# A nanobody against Streptomyces carbonic anhydrase

A bulky tryptophan on a helix is the landmark of this site on the target, a carbonic anhydrase from Streptomyces. The same helix carries leucines and an aspartate, with loops and other helices nearby. All structures and binding effects described here are computed, not measured, and may be mistaken.

Target sequence: MQYLIDQVRVFRARAAAHTLHLAGLTQHHRPRAMLISCSDARVVPALLTAARPGDLFELRTYGGVIPPYDANTPTGESRTIEYAVNELKVADIIVCGHSHCDVVTAAMHDSLTASGITESDDDPAPLTGDVTAAGHWHVLSQLDALSNYPCVVPRLADRSLHLHAWFHEIDTGATLAHHPRASTFLPL

Starting nanobody: DVQLVESGGGLVQAGGSLRVSCAASGRTASIRVEGWFRQAPGKEREFVAAIIWLFDATYYADSVKGRFTISRDSAKNTVYLQMNSLKPEDTAVYYCAAVDQASISPFYFSHGWDYWGQGTQVTVSS

The two are predicted to dock like this:
Amino acid sequence: MQYLIDQVRVFRARAAAHTLHLAGLTQHHRPRAMLISCSDARVVPALLTAARPGDLFELRTYGGVIPPYDANTPTGESRTIEYAVNELKVADIIVCGHSHCDVVTAAMHDSLTASGITESDDDPAPLTGDVTAAGHWHVLSQLDALSNYPCVVPRLADRSLHLHAWFHEIDTGATLAHHPRASTFLPL
Amino acid sequence: DVQLVESGGGLVQAGGSLRVSCAASGRTASIRVEGWFRQAPGKEREFVAAIIWLFDATYYADSVKGRFTISRDSAKNTVYLQMNSLKPEDTAVYYCAAVDQASISPFYFSHGWDYWGQGTQVTVSS
């Protein structure tokens, strides 16, 4: 904890040294995009994109999960998405998944258990090499849920909003994007 | 309720091609993910292919990659599986499946799917 406190205490000096113009941030923010990602500590959107303060409107959740829209049960996630679309009027929303996602791995283990497949704690059954495919599927599934939000649907139809599926490989630092015509994730 | 009906199964010689179809009816507006599973006699039901409505993103089992193509026709509420270069090992009952909403469950596990068709037999002779 003390390290974080020490860094906060010197932040104003660090911001001045890097020519961050903090005074300009008191006006309306106009983010370049909304970025939705996992809360995993190894995923750092500002570092990944070299975003400056005000560039990204972020939503960080367990696994980057986007709840299905439900008008009767608003969530922190749905309100955050609606604010980005309706008030900030973002033109781009990115769902960024990542390799080595504990949420994806836990979902795979839960599915194996429900299928009656037994794993050892000392030597868990190898997933069929599909962990990456499961991660890619997860990103697309969350983005699909987003595409059904009532605030999003008309903005997709008139092309004033674009959705992007990204996948960050923690071990290589590479970031892939889904290309619909290729029907696959490819390097950005 | 959603109802799924497969058609187009049959007998084909090894190396041949066959297209199976899955027509969806009922309350289909919530269907965002569709796919195919198959079950050979004495074996577990296994994943073949899936398609997500978003971007028509497709996924295939390793055993069928390059030979099978999943596609959909939203105007007809129909999903197709084009099967080329068929092998005797492809002999199975082919089941259409669908999910109401995208799930965090991996797509290749059958219990994560909400709706199922009755199946269509595909037999590949050597």

Numbering is sequential along each chain and follows no antibody scheme. At the start, binder residues from all three CDRs gather around target Trp137, while binder Arg32 pairs with target Asp144. Each step modifies the parent, meaning the best design so far, and is compared with it.

## Around target Trp137

Step 1, V33M in CDR1, is predicted to leave binding about the same. Valine and methionine both rest against target Trp137. Elsewhere, the binder picks up contacts with target Ala133 and Ala134 and gives up others with target Leu140 and Ser141, apparently an even trade. The change is not kept.

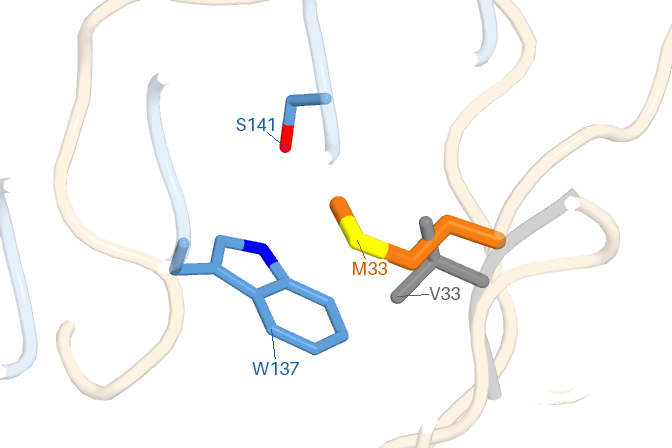
V33M beside target Trp137 and Ser141, with the old side chain in gray, the new one in orange and target residues in blue. Dashes in these pictures mark polar contacts in a single prediction; the text counts only contacts that most of the models share.

Step 2 combines A50E and D56L in CDR2 with S103G and I104V in CDR3, for a large predicted loss. The variant has no reliable pose, so only the old contacts offer clues. Binder Ala50 lies against target Trp137 and binder Ile104 against target His138, while the other two positions only graze the target. A charged glutamate crowded against the tryptophan could be costly, but its effect is not isolated.

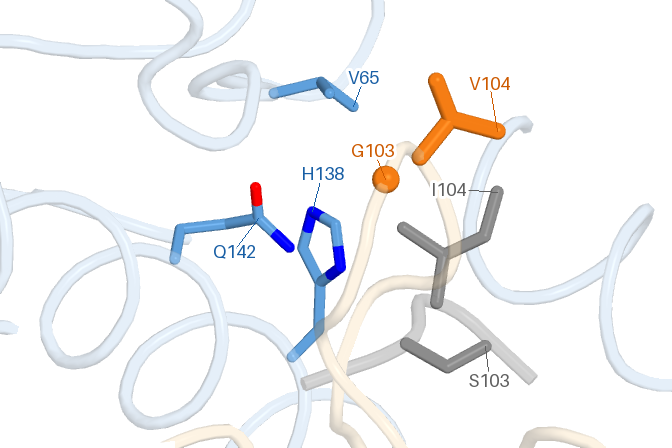
I104V and S103G laid onto the parent's pose, near target Val65, His138 and Gln142.

Step 3 brings I52M in CDR2 together with I104L, Y108F and F109Y in CDR3, and predicted affinity increases. In a shifted pose, binder Met52 keeps the isoleucine's contacts with target Trp137, Leu140 and Asp144 and also reaches target Ser141. Binder position 108, now without a hydroxyl, moves from target Asp130 to Ala134, a natural partner for a nonpolar ring.

Binder Tyr109 stays on target Ser111 and Leu112, whereas binder Leu104 leaves target His138 and just brushes target Pro68. Binder Arg32 also loses its hydrogen bond to target Ser147. No single change can take the credit, and all four pass into the new parent.

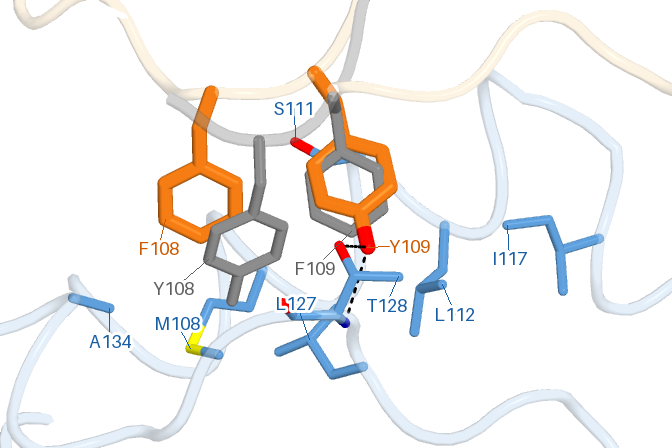
F109Y and Y108F among target residues including Ser111, Leu112, Leu127 and Ala134.

## The helix face at target Asp144

Step 4, R32Y in CDR1, is predicted to weaken binding severely. The parent's arginine forms a salt bridge with target Asp144 and lies along target Asn148, while the tyrosine variant cannot be placed with confidence. A neutral ring cannot replace that charge pairing, which is a likely reason for the loss.

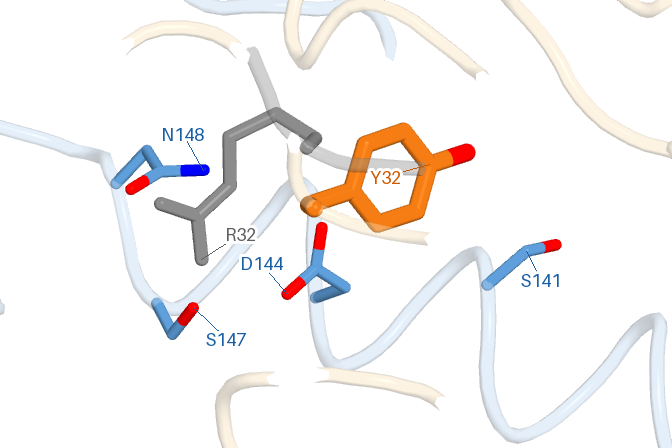
R32Y with target Ser141, Asp144, Ser147 and Asn148.

Step 5 makes M52F in CDR2, which is predicted to destabilize the complex. Phenylalanine still meets target Trp137 and Leu140 but lacks methionine's contacts with target Ser141 and Asp144. The pose shifts, and binder Phe55 exchanges target Leu143 for Leu163. A rigid ring seems to follow this helix surface less well than a flexible chain.

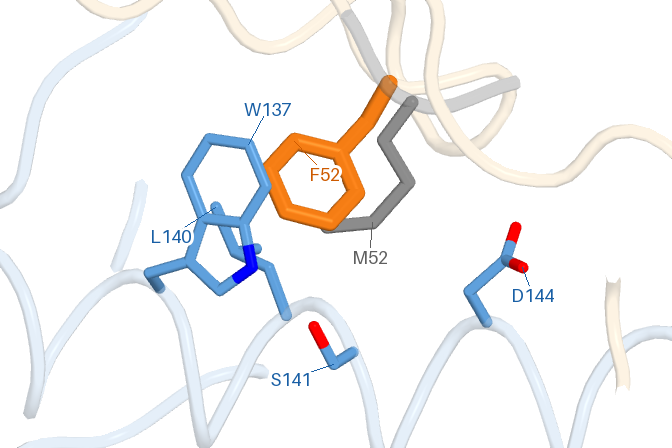
M52F against target Trp137, Leu140, Ser141 and Asp144.

With M52V in step 6, predicted affinity decreases sharply. No trustworthy pose emerges, but valine is probably too short to span the stretch from target Trp137 to Asp144, as methionine and the original isoleucine do. Being hydrophobic appears not to be enough here, and the parent keeps Met52.

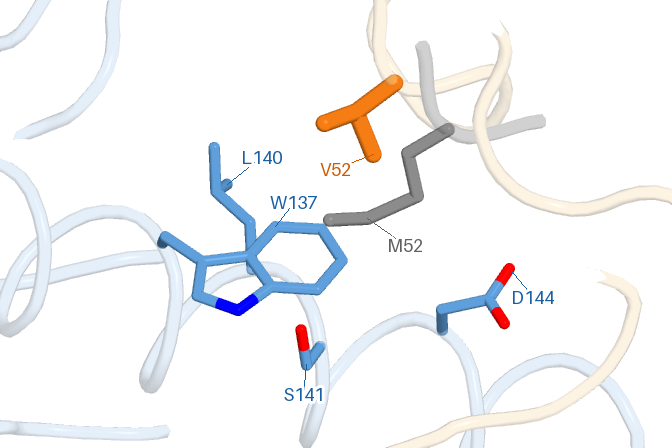
M52V with target Trp137, Leu140, Ser141 and Asp144.

## The CDR3 and CDR2 flanks

Step 7, L104V in CDR3, is predicted to be harmless but brings no gain. The leucine has only a glancing contact with target Pro68, and the valine has no lasting partner. In this parent there seems to be little for a shorter side chain to lose. Binder Leu104 stays.

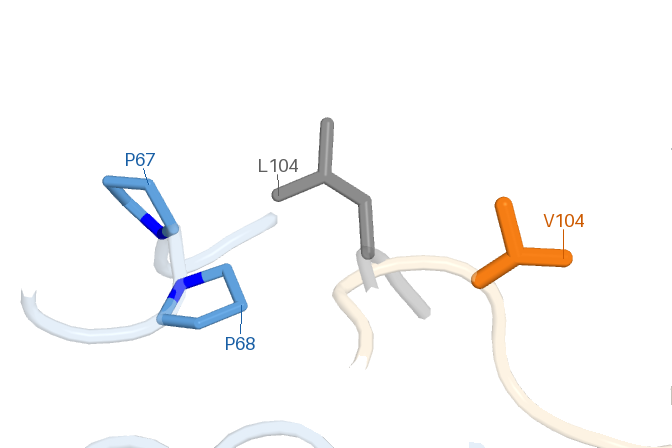
L104V near target Pro67 and Pro68.

Step 8, F55G in CDR2, is predicted to be very harmful. The parent's ring nestles among target Leu143, His178 and Pro180, whereas glycine retains only a faint touch on the proline. The pose shifts, and binder Met52 loses contact with target Asp144. Removing the ring presumably uncovers a largely nonpolar patch, and glycine may also loosen the loop.

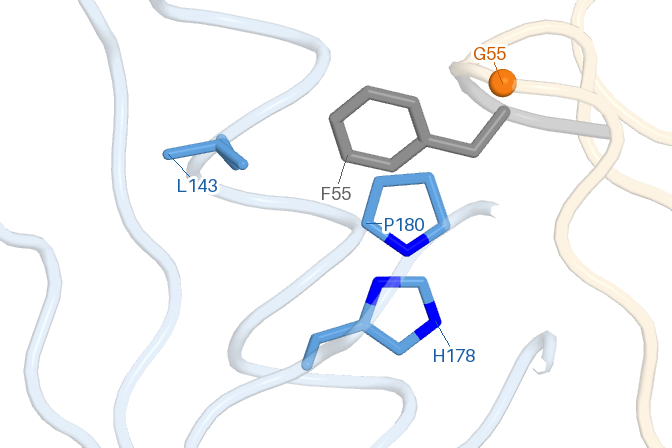
F55G beside target Leu143, His178 and Pro180.

In step 9, R32N, A50L, L54Y and F108L, spread over all three CDRs, are predicted to destabilize the complex greatly. The new contacts are unknown because no dependable pose is found. In the parent, binder Leu54 lies on target Leu143 and Asp144, binder Ala50 on target Trp137, and binder Phe108 on target Ala134. Losing the arginine's salt bridge is a plausible cause, given step 4, though extra bulk at binder positions 50 and 54 may contribute.

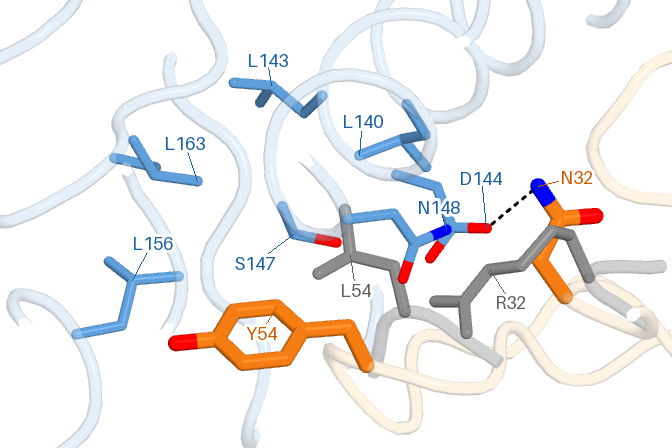
L54Y and R32N with target residues including Leu143, Asp144, Ser147 and Asn148.

Step 10, S105A in CDR3, is predicted to strengthen binding. Serine has no stable contact with the target, and alanine only skims target Ser111, so the contacts do not explain the gain. An effect on the loop's shape is one possibility. Binder Ala105 joins the parent.

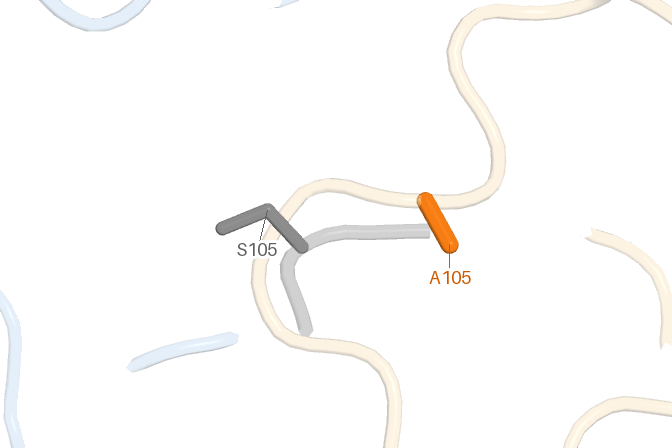
S105A, with the earlier binder laid onto the new pose and no target residue close enough to draw.

Step 11 tries F55G on this updated parent, and the result is a large predicted loss. Here binder Phe55 covers target Leu140, Leu143, His178 and Pro180, and without the ring the nanobody has no convincing placement. The agreement with step 8 supports reading this side chain as an anchor.

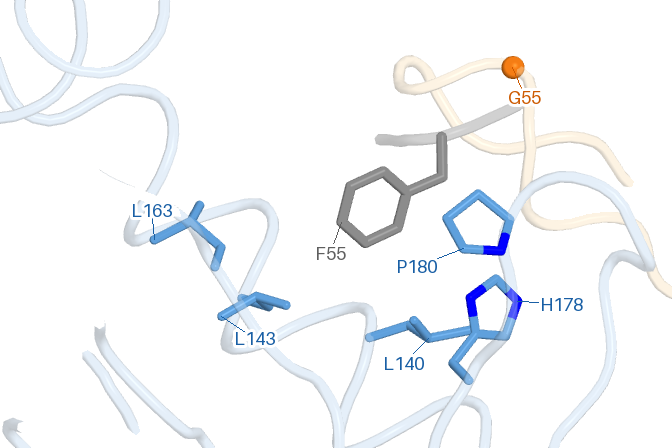
F55G laid onto the parent's pose, with target Leu140, Leu143, Leu163, His178 and Pro180.

## Across the three binding loops

Step 12 introduces R32P, M52E, F108I and Y109N, and predicted affinity decreases steeply. The nanobody adopts a different pose. Binder Pro32 sits on target Trp137, the salt bridge is gone, and binder Glu52 hardly reaches target Ser141, where methionine lay along the helix.

Binder Ile108 and Asn109 now hydrogen bond to target Asp144 and Ser147 respectively, the former through backbone. The parent's rings at these positions instead cover target Ala133, Ala134, Ser111 and Leu112. Removing a positive charge and adding a negative one near target Asp144 may disfavor the parent's pose, although the four changes cannot be separated. None is kept.

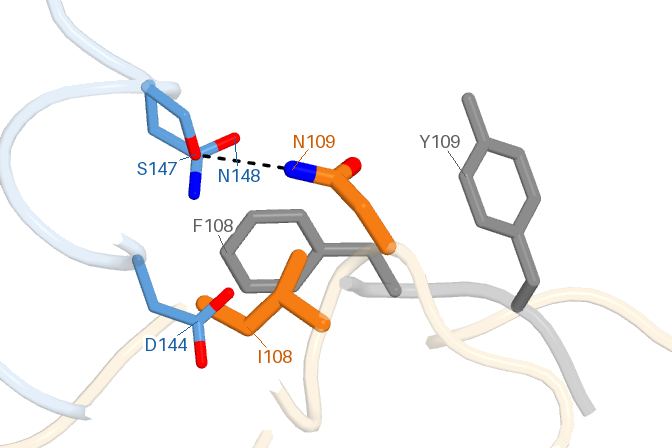
Y109N and F108I near target Asp144, Ser147 and Asn148, with the earlier binder laid onto the new pose.

Step 13, made of R32T, F55L, L104Y and H111W, is predicted to weaken binding greatly. The variant's position on the target is uncertain. It gives up both the arginine that pairs with target Asp144 and the ring beside target His178, and either loss might suffice. In the parent, binder Leu104 lightly touches target Ala107 and His138, and binder His111 meets target Ala114. What larger aromatics alone would do at those two positions remains unknown.

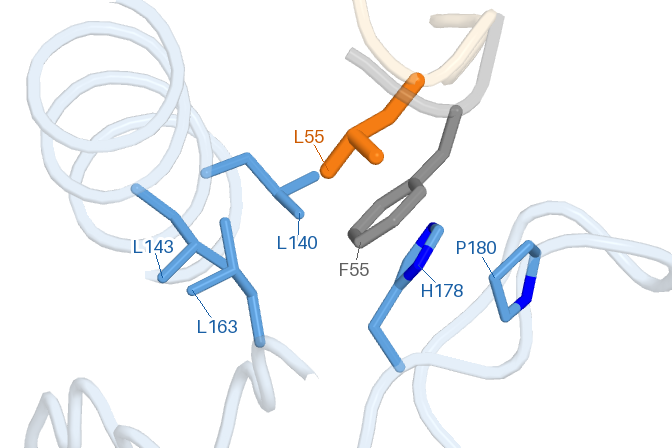
F55L laid onto the parent's pose, among target Leu140, Leu143, Leu163, His178 and Pro180.

## The target's Leu127 loop and the CDR2 patch

Step 14, P106V in CDR3, gives a predicted gain. The proline has no persistent target contact, and valine only brushes target Leu127 and Trp137, but the pose shifts. Binder Arg32 gains a hydrogen bond to target Ser147 and contact with target Asn148, and Phe37 of the binder's framework meets target Leu127. Some CDR3 contacts with target Leu112, Ala114 and Ala133 are lost. Lifting proline's backbone constraint may let the loop settle differently, which could matter more than valine's own contacts. Binder Val106 is carried forward.

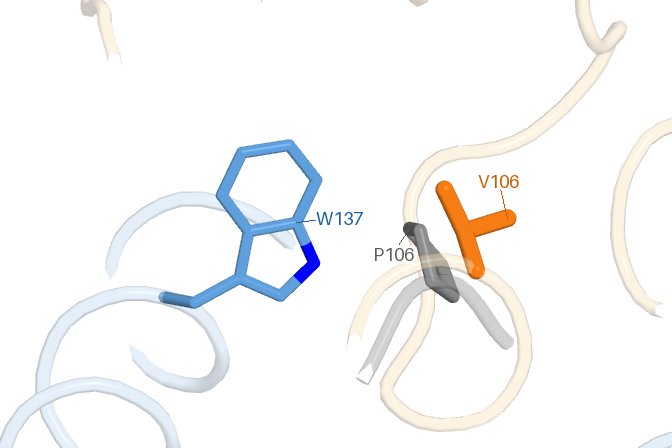
P106V beside target Trp137.

Step 15 pairs F55M and T58R in CDR2 with A102I and H111K in CDR3, a set predicted to be strongly harmful. Some new contacts look attractive: binder Lys111 forms a salt bridge with target Asp122, and binder Ile102 extends beyond target Ser141 to Trp137 and Asp144. Binder Arg58, like the threonine, hydrogen bonds to target Ser183.

However, binder Met55 touches target Ala165 and His178 while losing the ring's contacts with target Leu140, Leu163 and Pro180. Binder Met52 also parts from target Ser141, and binder Phe37 from target Leu127. The missing ring is a reasonable suspect, though unproven, and the added contacts do not make up for the harm.

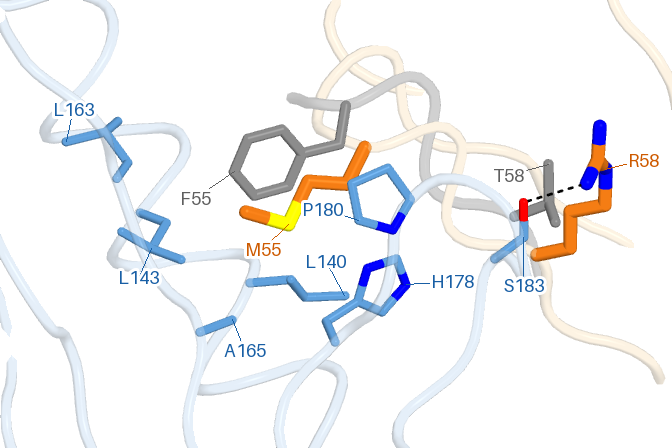
F55M and T58R with target residues including Leu140, Ala165, His178, Pro180 and Ser183.

Step 16, L54I in CDR2, leaves predicted affinity essentially unchanged. Both isomers lie against target Leu140, Leu143 and Asp144 and keep the backbone hydrogen bond to that aspartate. The position of the branch seems to matter little, and the parent retains Leu54.

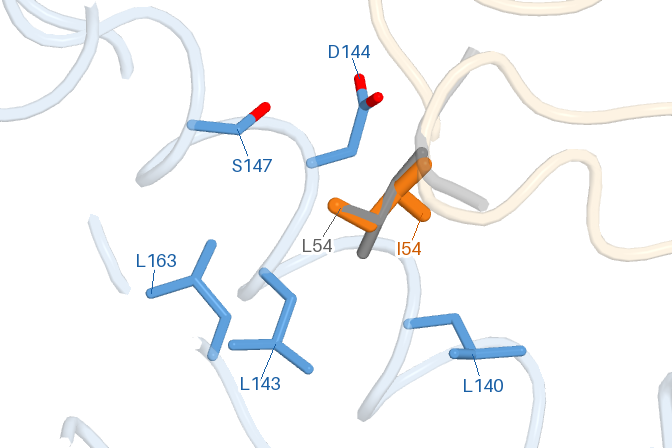
L54I with target Leu140, Leu143, Asp144, Ser147 and Leu163.

## The whole interface

The best design overall is the one from step 14, carrying I52M, I104L, S105A, P106V, Y108F and F109Y. It shows a large predicted gain over the start, and its interface is modelled with confidence.

Final nanobody: DVQLVESGGGLVQAGGSLRVSCAASGRTASIRVEGWFRQAPGKEREFVAAIMWLFDATYYADSVKGRFTISRDSAKNTVYLQMNSLKPEDTAVYYCAAVDQASLAVFFYSHGWDYWGQGTQVTVSS

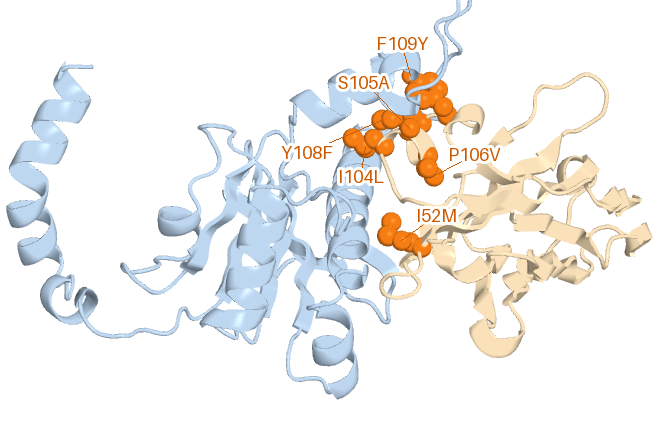
The final complex, with the target in pale blue, the binder in pale orange and side chains that differ from the start as orange spheres.

The predictions favor a binder that covers the target's Trp137 helix with nonpolar side chains and meets its Asp144 with a positive charge. The clearest preferences are arginine at binder position 32, a long, flexible methionine at 52, and phenylalanine at 55 for the patch formed by target Leu140, Leu163, His178 and Pro180. Binder position 54 accepts leucine or isoleucine.

In CDR3, the predictions favor alanine over serine at 105 and valine over proline at 106, despite little direct contact. In the final model, binder Leu104 fits between target Val104 and His138, and binder Phe107 lies on target Trp137. Binder Phe108 and Tyr109 spread along the target loop around Pro126, with a backbone hydrogen bond from binder Phe108 to target Leu127. Nonpolar and aromatic side chains appear to suit this flank, although those rings are not tested singly.

The predictions argue against replacing binder Arg32 with a neutral residue, putting valine or a ring at position 52, or removing the ring at 55. Every variant that does one of these is predicted to bind more weakly, whatever contacts it gains elsewhere.